# Nanobody substitutions against a YjbQ family protein

The target was a bacterial YjbQ family protein: MEVVRLKSSKKIELIEITAKVFEFTRNYPEAKAVLIYVPHTTAGVLINENADPDVKRDLEAYLEQAVPKLPFRHLEGNSPAHVLSSLIGVSLSIPLEKGKPVLGTWQGIYFAEFDGPRERKVYLTVL

The starting nanobody, numbered sequentially along its chain, was: EVQLVESGGGVVQPGGSLRLSCAASGFTSSLKGMYWYRQAAGIERELIASINFADFINYVDSVKGRFTISRDNSENTMYLQMNSLRAEDTGLYYCTAKIFQFEGTTLASTKWYWGQGTLVTVSS

Computed backbone of the complex, before any changes:
Amino acid sequence: MEVVRLKSSKKIELIEITAKVFEFTRNYPEAKAVLIYVPHTTAGVLINENADPDVKRDLEAYLEQAVPKLPFRHLEGNSPAHVLSSLIGVSLSIPLEKGKPVLGTWQGIYFAEFDGPRERKVYLTVL
Amino acid sequence: EVQLVESGGGVVQPGGSLRLSCAASGFTSSLKGMYWYRQAAGIERELIASINFADFINYVDSVKGRFTISRDNSENTMYLQMNSLRAEDTGLYYCTAKIFQFEGTTLASTKWYWGQGTLVTVSS
Repeated sequence: MEVVRLKSSKKIELIEITAKVFEFTRNYPEAKAVLIYVPHTTAGVLINENADPDVKRDLEAYLEQAVPKLPFRHLEGNSPAHVLSSLIGVSLSIPLEKGKPVLGTWQGIYFAEFDGPRERKVYLTVL
Repeated sequence: EVQLVESGGGVVQPGGSLRLSCAASGFTSSLKGMYWYRQAAGIERELIASINFADFINYVDSVKGRFTISRDNSENTMYLQMNSLRAEDTGLYYCTAKIFQFEGTTLASTKWYWGQGTLVTVSS
């Protein structure tokens, strides 16, 4: 199992980890899948287009406004981040072929910060 | 300072070939991803080809089989071999590079760098 350490610089931020996942999985040519797990309650992981920086910008802009203003009771005041973590999810499983993630054209793997800036972890393991 | 410089554009007849180069400087030798875009007059730029750190290559359907991307890691140079050129391939061709930022061993956000472009004209 490998730990990828990340540092976010904004409240909402997508940080691409595609290359880190490839670097890890190429050491396991017979593995069938990679599990990507975010051990945080205010962050997540997702797949989206990584070939156009405007897609990343648009996603971040939407996420900044996606959670309706509600009378949240959580004392830390970061309930929107907990909501986004639950909606986006904290894990991905991606098929591998000869140590390579089987990604569609232009797909990238993003760590999603919802309550930054923070230092974060992502766990990678093969199955 | 990171710089990307495209070269190899020019005027060519339909069916002809060109080889574009993208020289990267100011990078460490471990570039993580490089991309070719093109932009025809009056149209939004389009991504046409990419190569990542593990030499995983993608093409859009309109150039697949005609264009070949390659990289010389010793020179930090990416190439686009364009064969069987058509009038619709006319446009300004940009290279871009994506670099992961680090603080020590900790991954931070990604930064994109763009070249100024090289013009390809396919006409009789």

Every structure and binding effect here came from computation, not measurement.

## The CDR2 and CDR3 loops

The first step put asparagine in place of Phe53, in the binder's CDR2, and the predicted interaction weakened. An aromatic ring became a small polar amide, but neither version could be placed reliably on the target, so contacts offered no explanation.

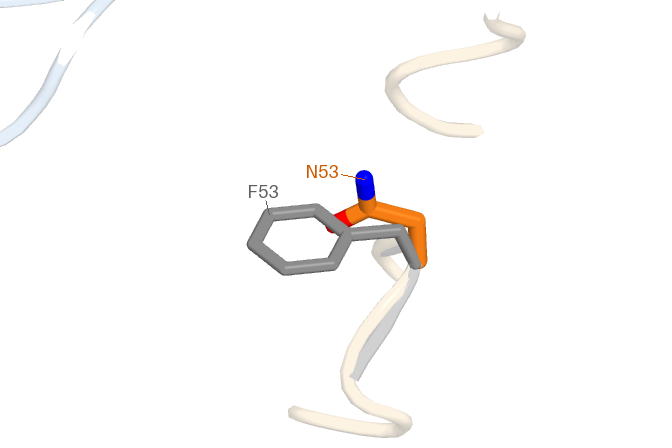
Asparagine in place of Phe53, with the old binder overlaid on the new pose, the old side chain gray, the new orange, and no target residue (otherwise blue) near enough to draw. In every panel, a dashed line is a polar contact in that particular model; the description keeps to bonds found in a majority of the models.

Next came leucine in place of Ser109 with tyrosine in place of Trp112, a pair that was detrimental to predicted binding. CDR3 became greasier at one position and had a smaller ring at the other. The poses were uncertain, and neither substitution could be singled out.

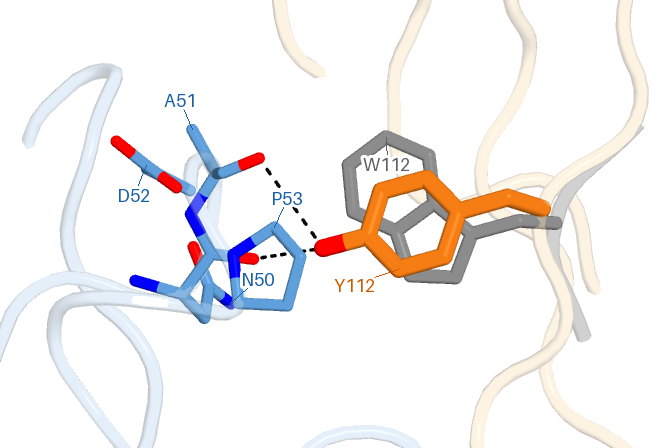
Tyrosine in place of Trp112, binders overlaid, with target residues Asn50 through Pro53.

Aspartate in place of Glu103, together with isoleucine in place of Leu107, seemed to diminish computed affinity. Both CDR3 substitutions were conservative, so reach or branching may have mattered, though no dependable structure showed how.

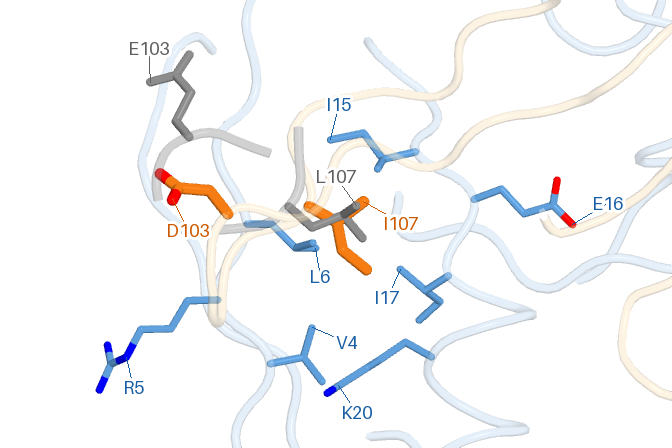
Isoleucine in place of Leu107 and aspartate in place of Glu103, with target residues including Leu6, Ile15 and Lys20.

In the modelling, arginine in place of Ser109 appeared to compromise binding. A long, positive side chain replaced a small hydroxyl-bearing one in CDR3, its partners unresolved.

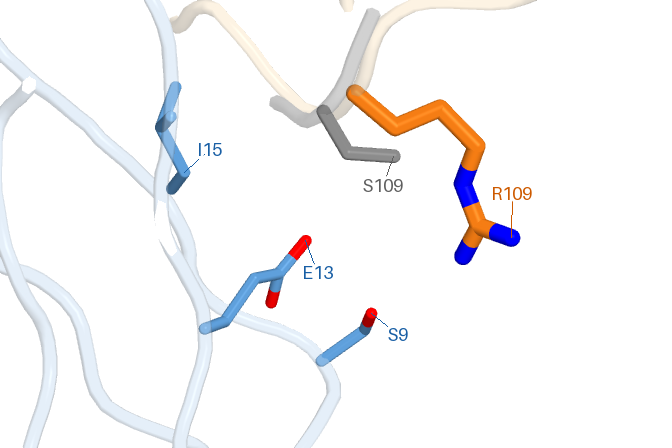
Arginine in place of Ser109, with the target's Ser9, Glu13 and Ile15.

Once tyrosine was introduced in place of Leu107, the predicted interaction weakened. Whether CDR3 had room for the broader ring remained unclear.

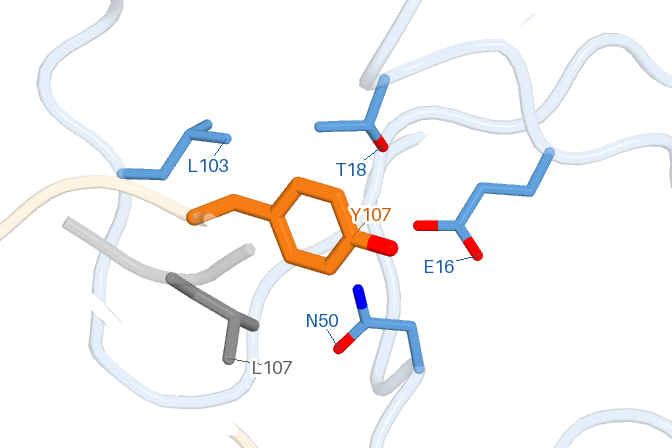
Tyrosine in place of Leu107, binders overlaid, with the target's Glu16, Thr18, Asn50 and Leu103.

Back in CDR2, leucine in place of Phe53 was detrimental to modelled binding. The pose stayed unsettled, but polar and aliphatic replacements had now both fallen short, suggesting that the ring mattered.

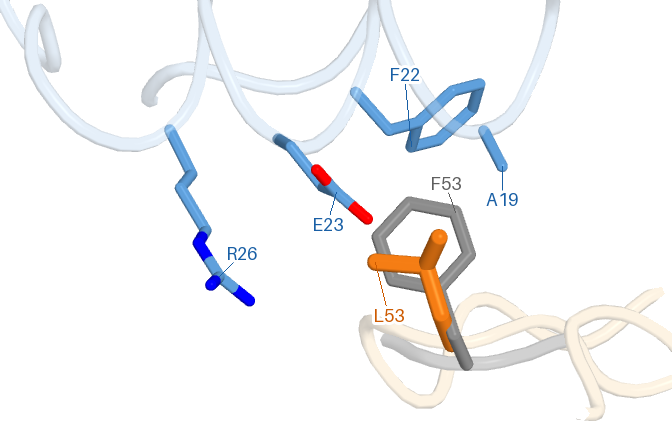
Leucine in place of Phe53, with the target's Ala19, Phe22, Glu23 and Arg26.

Asparagine in place of Trp112 seemed to lower predicted affinity. It removed a large aromatic surface from CDR3, although no particular contact could be blamed.

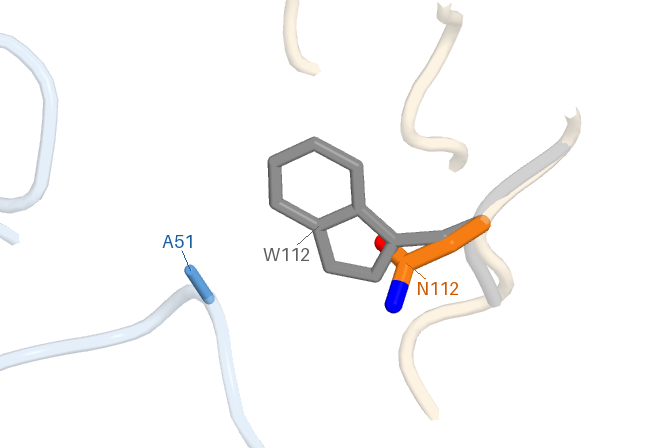
Asparagine in place of Trp112, binders overlaid, with the target's Ala51.

By the calculations, glutamine in place of Leu107 appeared to compromise binding. Like tyrosine, it added polarity to a hydrophobic position, again without a trustworthy pose. The starting sequence was therefore still the working design.

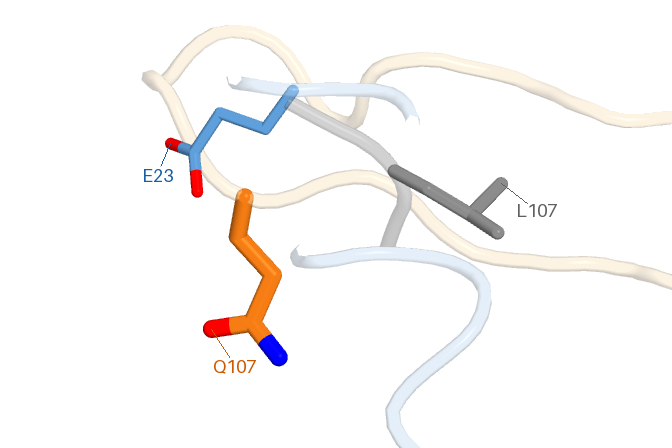
Glutamine in place of Leu107, binders overlaid, with the target's Glu23.

## Around the target's Ala19 and Lys7

Once tyrosine went into CDR3 in place of Phe100, the predicted interaction strengthened. Now there was a credible pose to read. The ring lay against the target's Glu16 and Ala19, and the tyrosine hydrogen-bonded to the backbone of Thr18 and Ala19. Phenylalanine lacks the hydroxyl for those bonds, which plausibly anchored the loop. Tyr100 entered the working design.

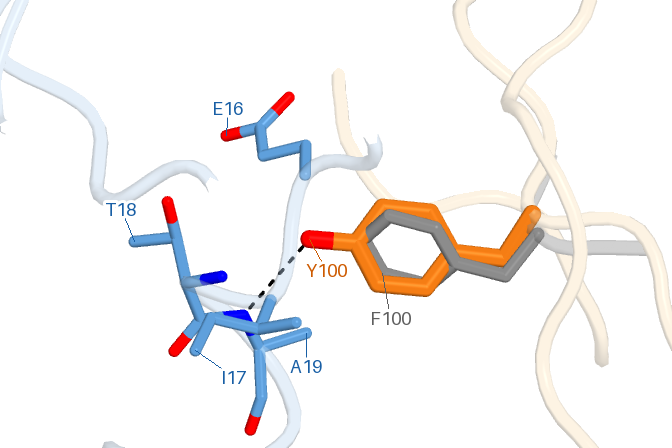
Tyrosine in place of Phe100, with target residues Glu16 through Ala19.

Further along CDR3, methionine in place of Glu103 was detrimental to computed binding. Both residues rested against the target's Lys7, but only glutamate formed a salt bridge, probably the decisive difference. Elsewhere, the binder's Asn58 gained a hydrogen bond to the target's Thr105 backbone, while its Ser50 lost contact with the target's Trp106. Glutamate stayed.

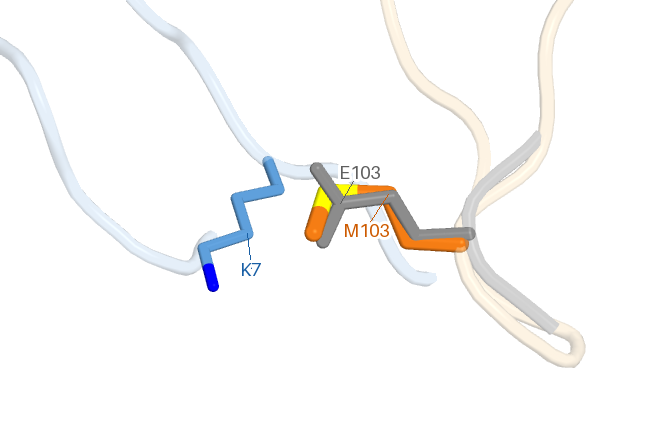
Methionine in place of Glu103, with the target's Lys7.

## The target's Phe22, Trp106 and Lys7 strand

Isoleucine in place of Phe56, in CDR2, seemed to enhance predicted affinity. Phenylalanine had touched the target's Phe22 and Lys100. Isoleucine kept only Phe22, and the binder's Ser50 gained a hydrogen bond to the target's Trp106. Perhaps the smaller hydrophobic side chain let the loop settle better. It was carried forward.

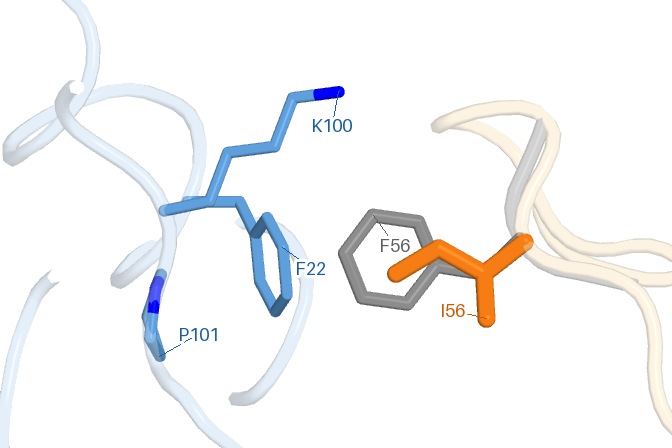
Isoleucine in place of Phe56, with the target's Phe22, Lys100 and Pro101.

In the next step, tryptophan in place of Asn58 with glutamate in place of Thr106 appeared to compromise modelled binding severely. In CDR2, tryptophan met the target's Thr105 and Trp106, as asparagine had. In CDR3, glutamate kept threonine's contacts with the target's Leu6 and Lys7 and reached Arg5, but also came against the negatively charged Glu119.

Meanwhile, the binder's Ser50 lost its hydrogen bond to the target's Trp106, and framework residues Val60 and Leu47 lost their packing against the target's Trp106 and Ala51, respectively. Charge repulsion, excess bulk or both could have been responsible. Neither substitution was kept.

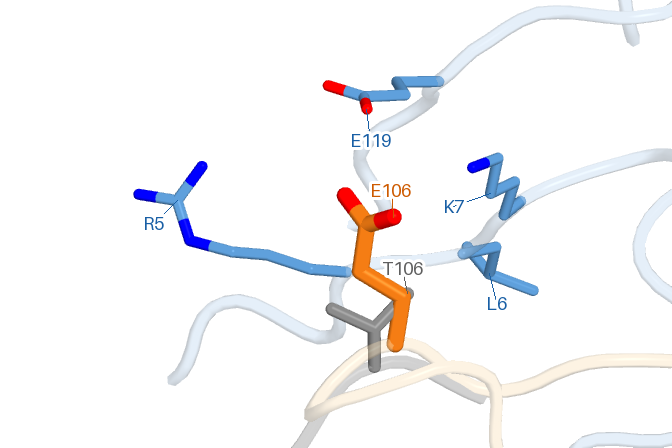
Glutamate in place of Thr106, with the target's Arg5, Leu6, Lys7 and Glu119.

With leucine in place of Ala108, the computed interaction strengthened. This CDR3 alanine had only grazed the target's Lys7 and Ile15, whereas leucine packed against Lys7. Remember that lysine has a hydrocarbon stem beneath its charge, which a longer nonpolar neighbour could plausibly cover. Leu108 joined the working design.

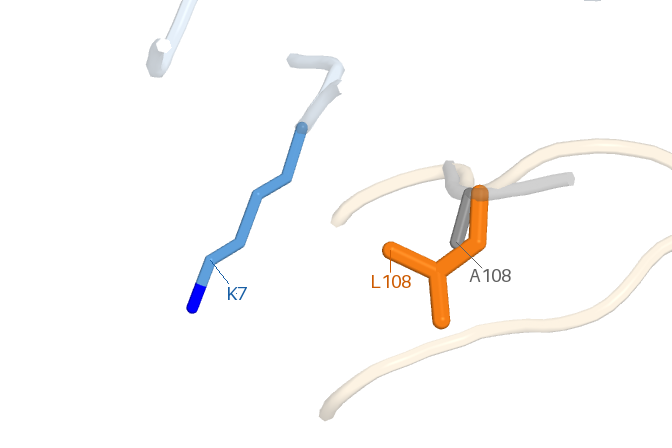
Leucine in place of Ala108, with the target's Lys7.

Tyrosine in place of Lys32, combined with histidine in place of Asn58, was beneficial for predicted binding. In CDR1, lysine had touched the target's Ala19 and formed a salt bridge with Glu23; tyrosine made no lasting contact. However, the binder's Leu31 now settled against those same residues, and its Tyr100 gained a hydrogen bond to the target's Glu16. In CDR2, histidine preserved the contacts with the target's Thr105 and Trp106.

The benefit may thus have been indirect, and it could not be assigned to either substitution. Both were carried forward.

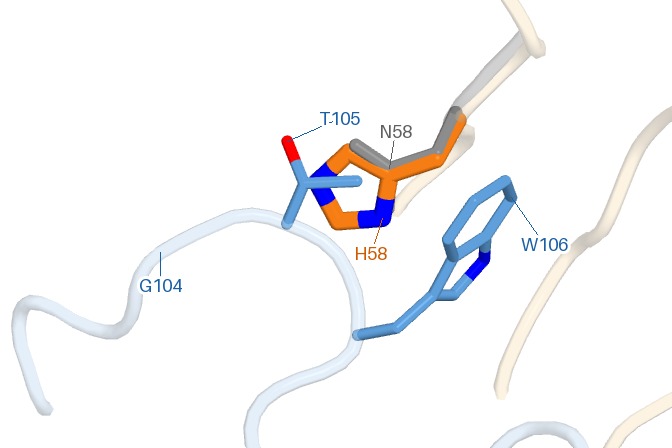
Histidine in place of Asn58, with the target's Gly104, Thr105 and Trp106.

Lysine in place of Ile56 seemed to diminish computed affinity. It gave up the target's Phe22 and merely brushed Leu103. The binder also lost Ser50's hydrogen bond and Val60's packing with the target's Trp106, along with Leu47's contact with the target's Ala51. Taken with phenylalanine, this suggested that the position suited a moderately sized, uncharged hydrophobic residue. Isoleucine remained.

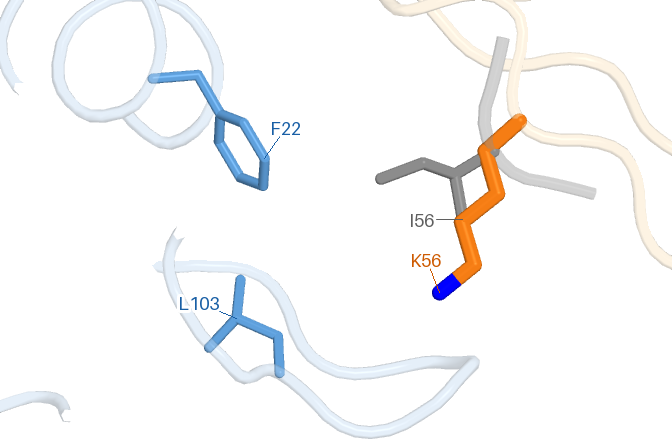
Lysine in place of Ile56, with the target's Phe22 and Leu103.

## The base of CDR3, by the target's Glu16 and Pro53

According to the predictions, alanine in place of Thr110 appeared to compromise binding greatly. Either residue only skimmed the target's Glu16, so direct contacts did not explain it. Yet the binder's Leu31 left the target's Ala19 and Glu23, and its Ser109 lost a hydrogen bond to the target's Glu13. Threonine may have supported the loop's shape, and it was retained.

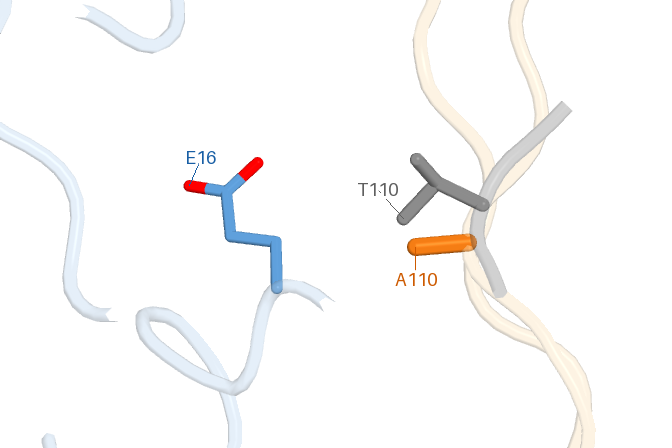
Alanine in place of Thr110, with the target's Glu16.

Once arginine stood in place of Trp112, the modelled interaction weakened sharply. Tryptophan had covered the target's Ala51 and Pro53. Arginine kept Pro53 but traded the Ala51 packing for a hydrogen bond to its backbone.

Elsewhere, the binder's Ala54 and Thr106 picked up the target's Phe22 and Arg5, respectively. Against that, its Leu31 and Leu107 lost the target's Ala19 and Ile17, and its Tyr100 no longer hydrogen-bonded to the target's Glu16. A flexible, charged chain probably could not seat the loop as the broad ring had. Tryptophan stayed.

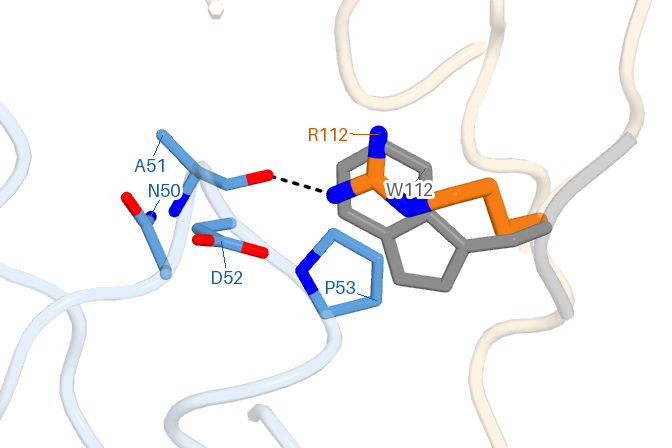
Arginine in place of Trp112, with target residues Asn50 through Pro53.

Phenylalanine in place of Tyr100, paired with histidine in place of Trp112, was strongly detrimental to predicted binding. Phenylalanine still lay against the target's Glu16 and Ala19, but without the hydrogen bonds. Histidine reached the target's Pro53 but not Ala51, and the binder's Leu31 lost the target's Glu23. Earlier steps had favored both Tyr100 and Trp112, so each substitution may have contributed. The working design was unchanged.

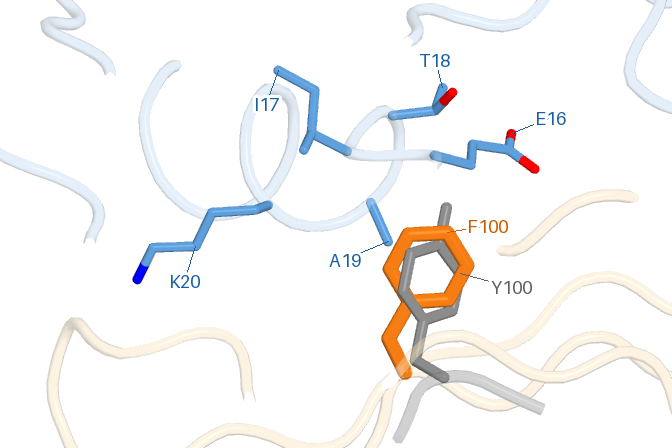
Phenylalanine in place of Tyr100, with target residues Glu16 through Lys20.

## The interface as a whole

The best design overall carried Tyr32, Ile56, His58, Tyr100 and Leu108. It was predicted to bind far better than the start, with a confidently modelled interface.

Its sequence was: EVQLVESGGGVVQPGGSLRLSCAASGFTSSLYGMYWYRQAAGIERELIASINFADIIHYVDSVKGRFTISRDNSENTMYLQMNSLRAEDTGLYYCTAKIYQFEGTTLLSTKWYWGQGTLVTVSS

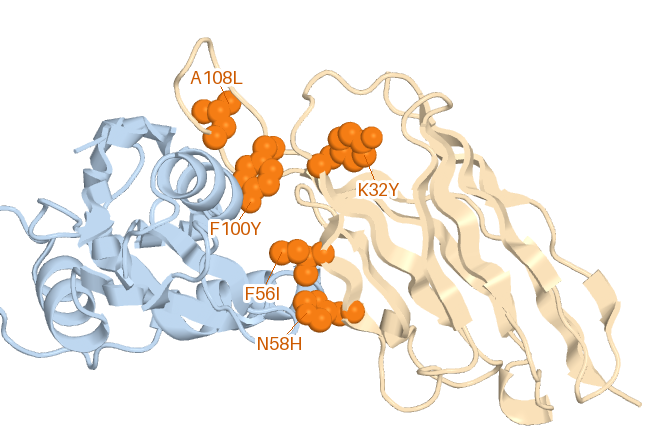
The final complex, with the target pale blue, the binder pale orange and side chains differing from the start as orange spheres.

So what did this target want? In CDR3, the predictions favored a hydroxyl-bearing ring at position 100, against the target's Glu16 and Ala19, and tryptophan at 112, over its Ala51 and Pro53. They favored meeting the target's Lys7 with both a negative charge at 103 and a nonpolar chain at 108. Leucine suited 107, where its backbone paired with the target's Arg5 and Lys7 and it nestled against Leu6, Ile15 and Ile17. Small hydroxyl-bearing residues suited 109 and 110.

In CDR2, they favored an aromatic ring at 53 and a compact hydrophobic residue at 56, both against the target's Phe22, while the binder's Leu47, Ser50, His58 and Val60 gathered around the target's Trp106.

They argued against adding polarity at binder position 107, removing the charge at 103, trimming 53 or 110, and placing positive charge at 56, 109 or 112. Bulk at 58 combined with an acid at 106, beside the target's Glu119, was also best avoided.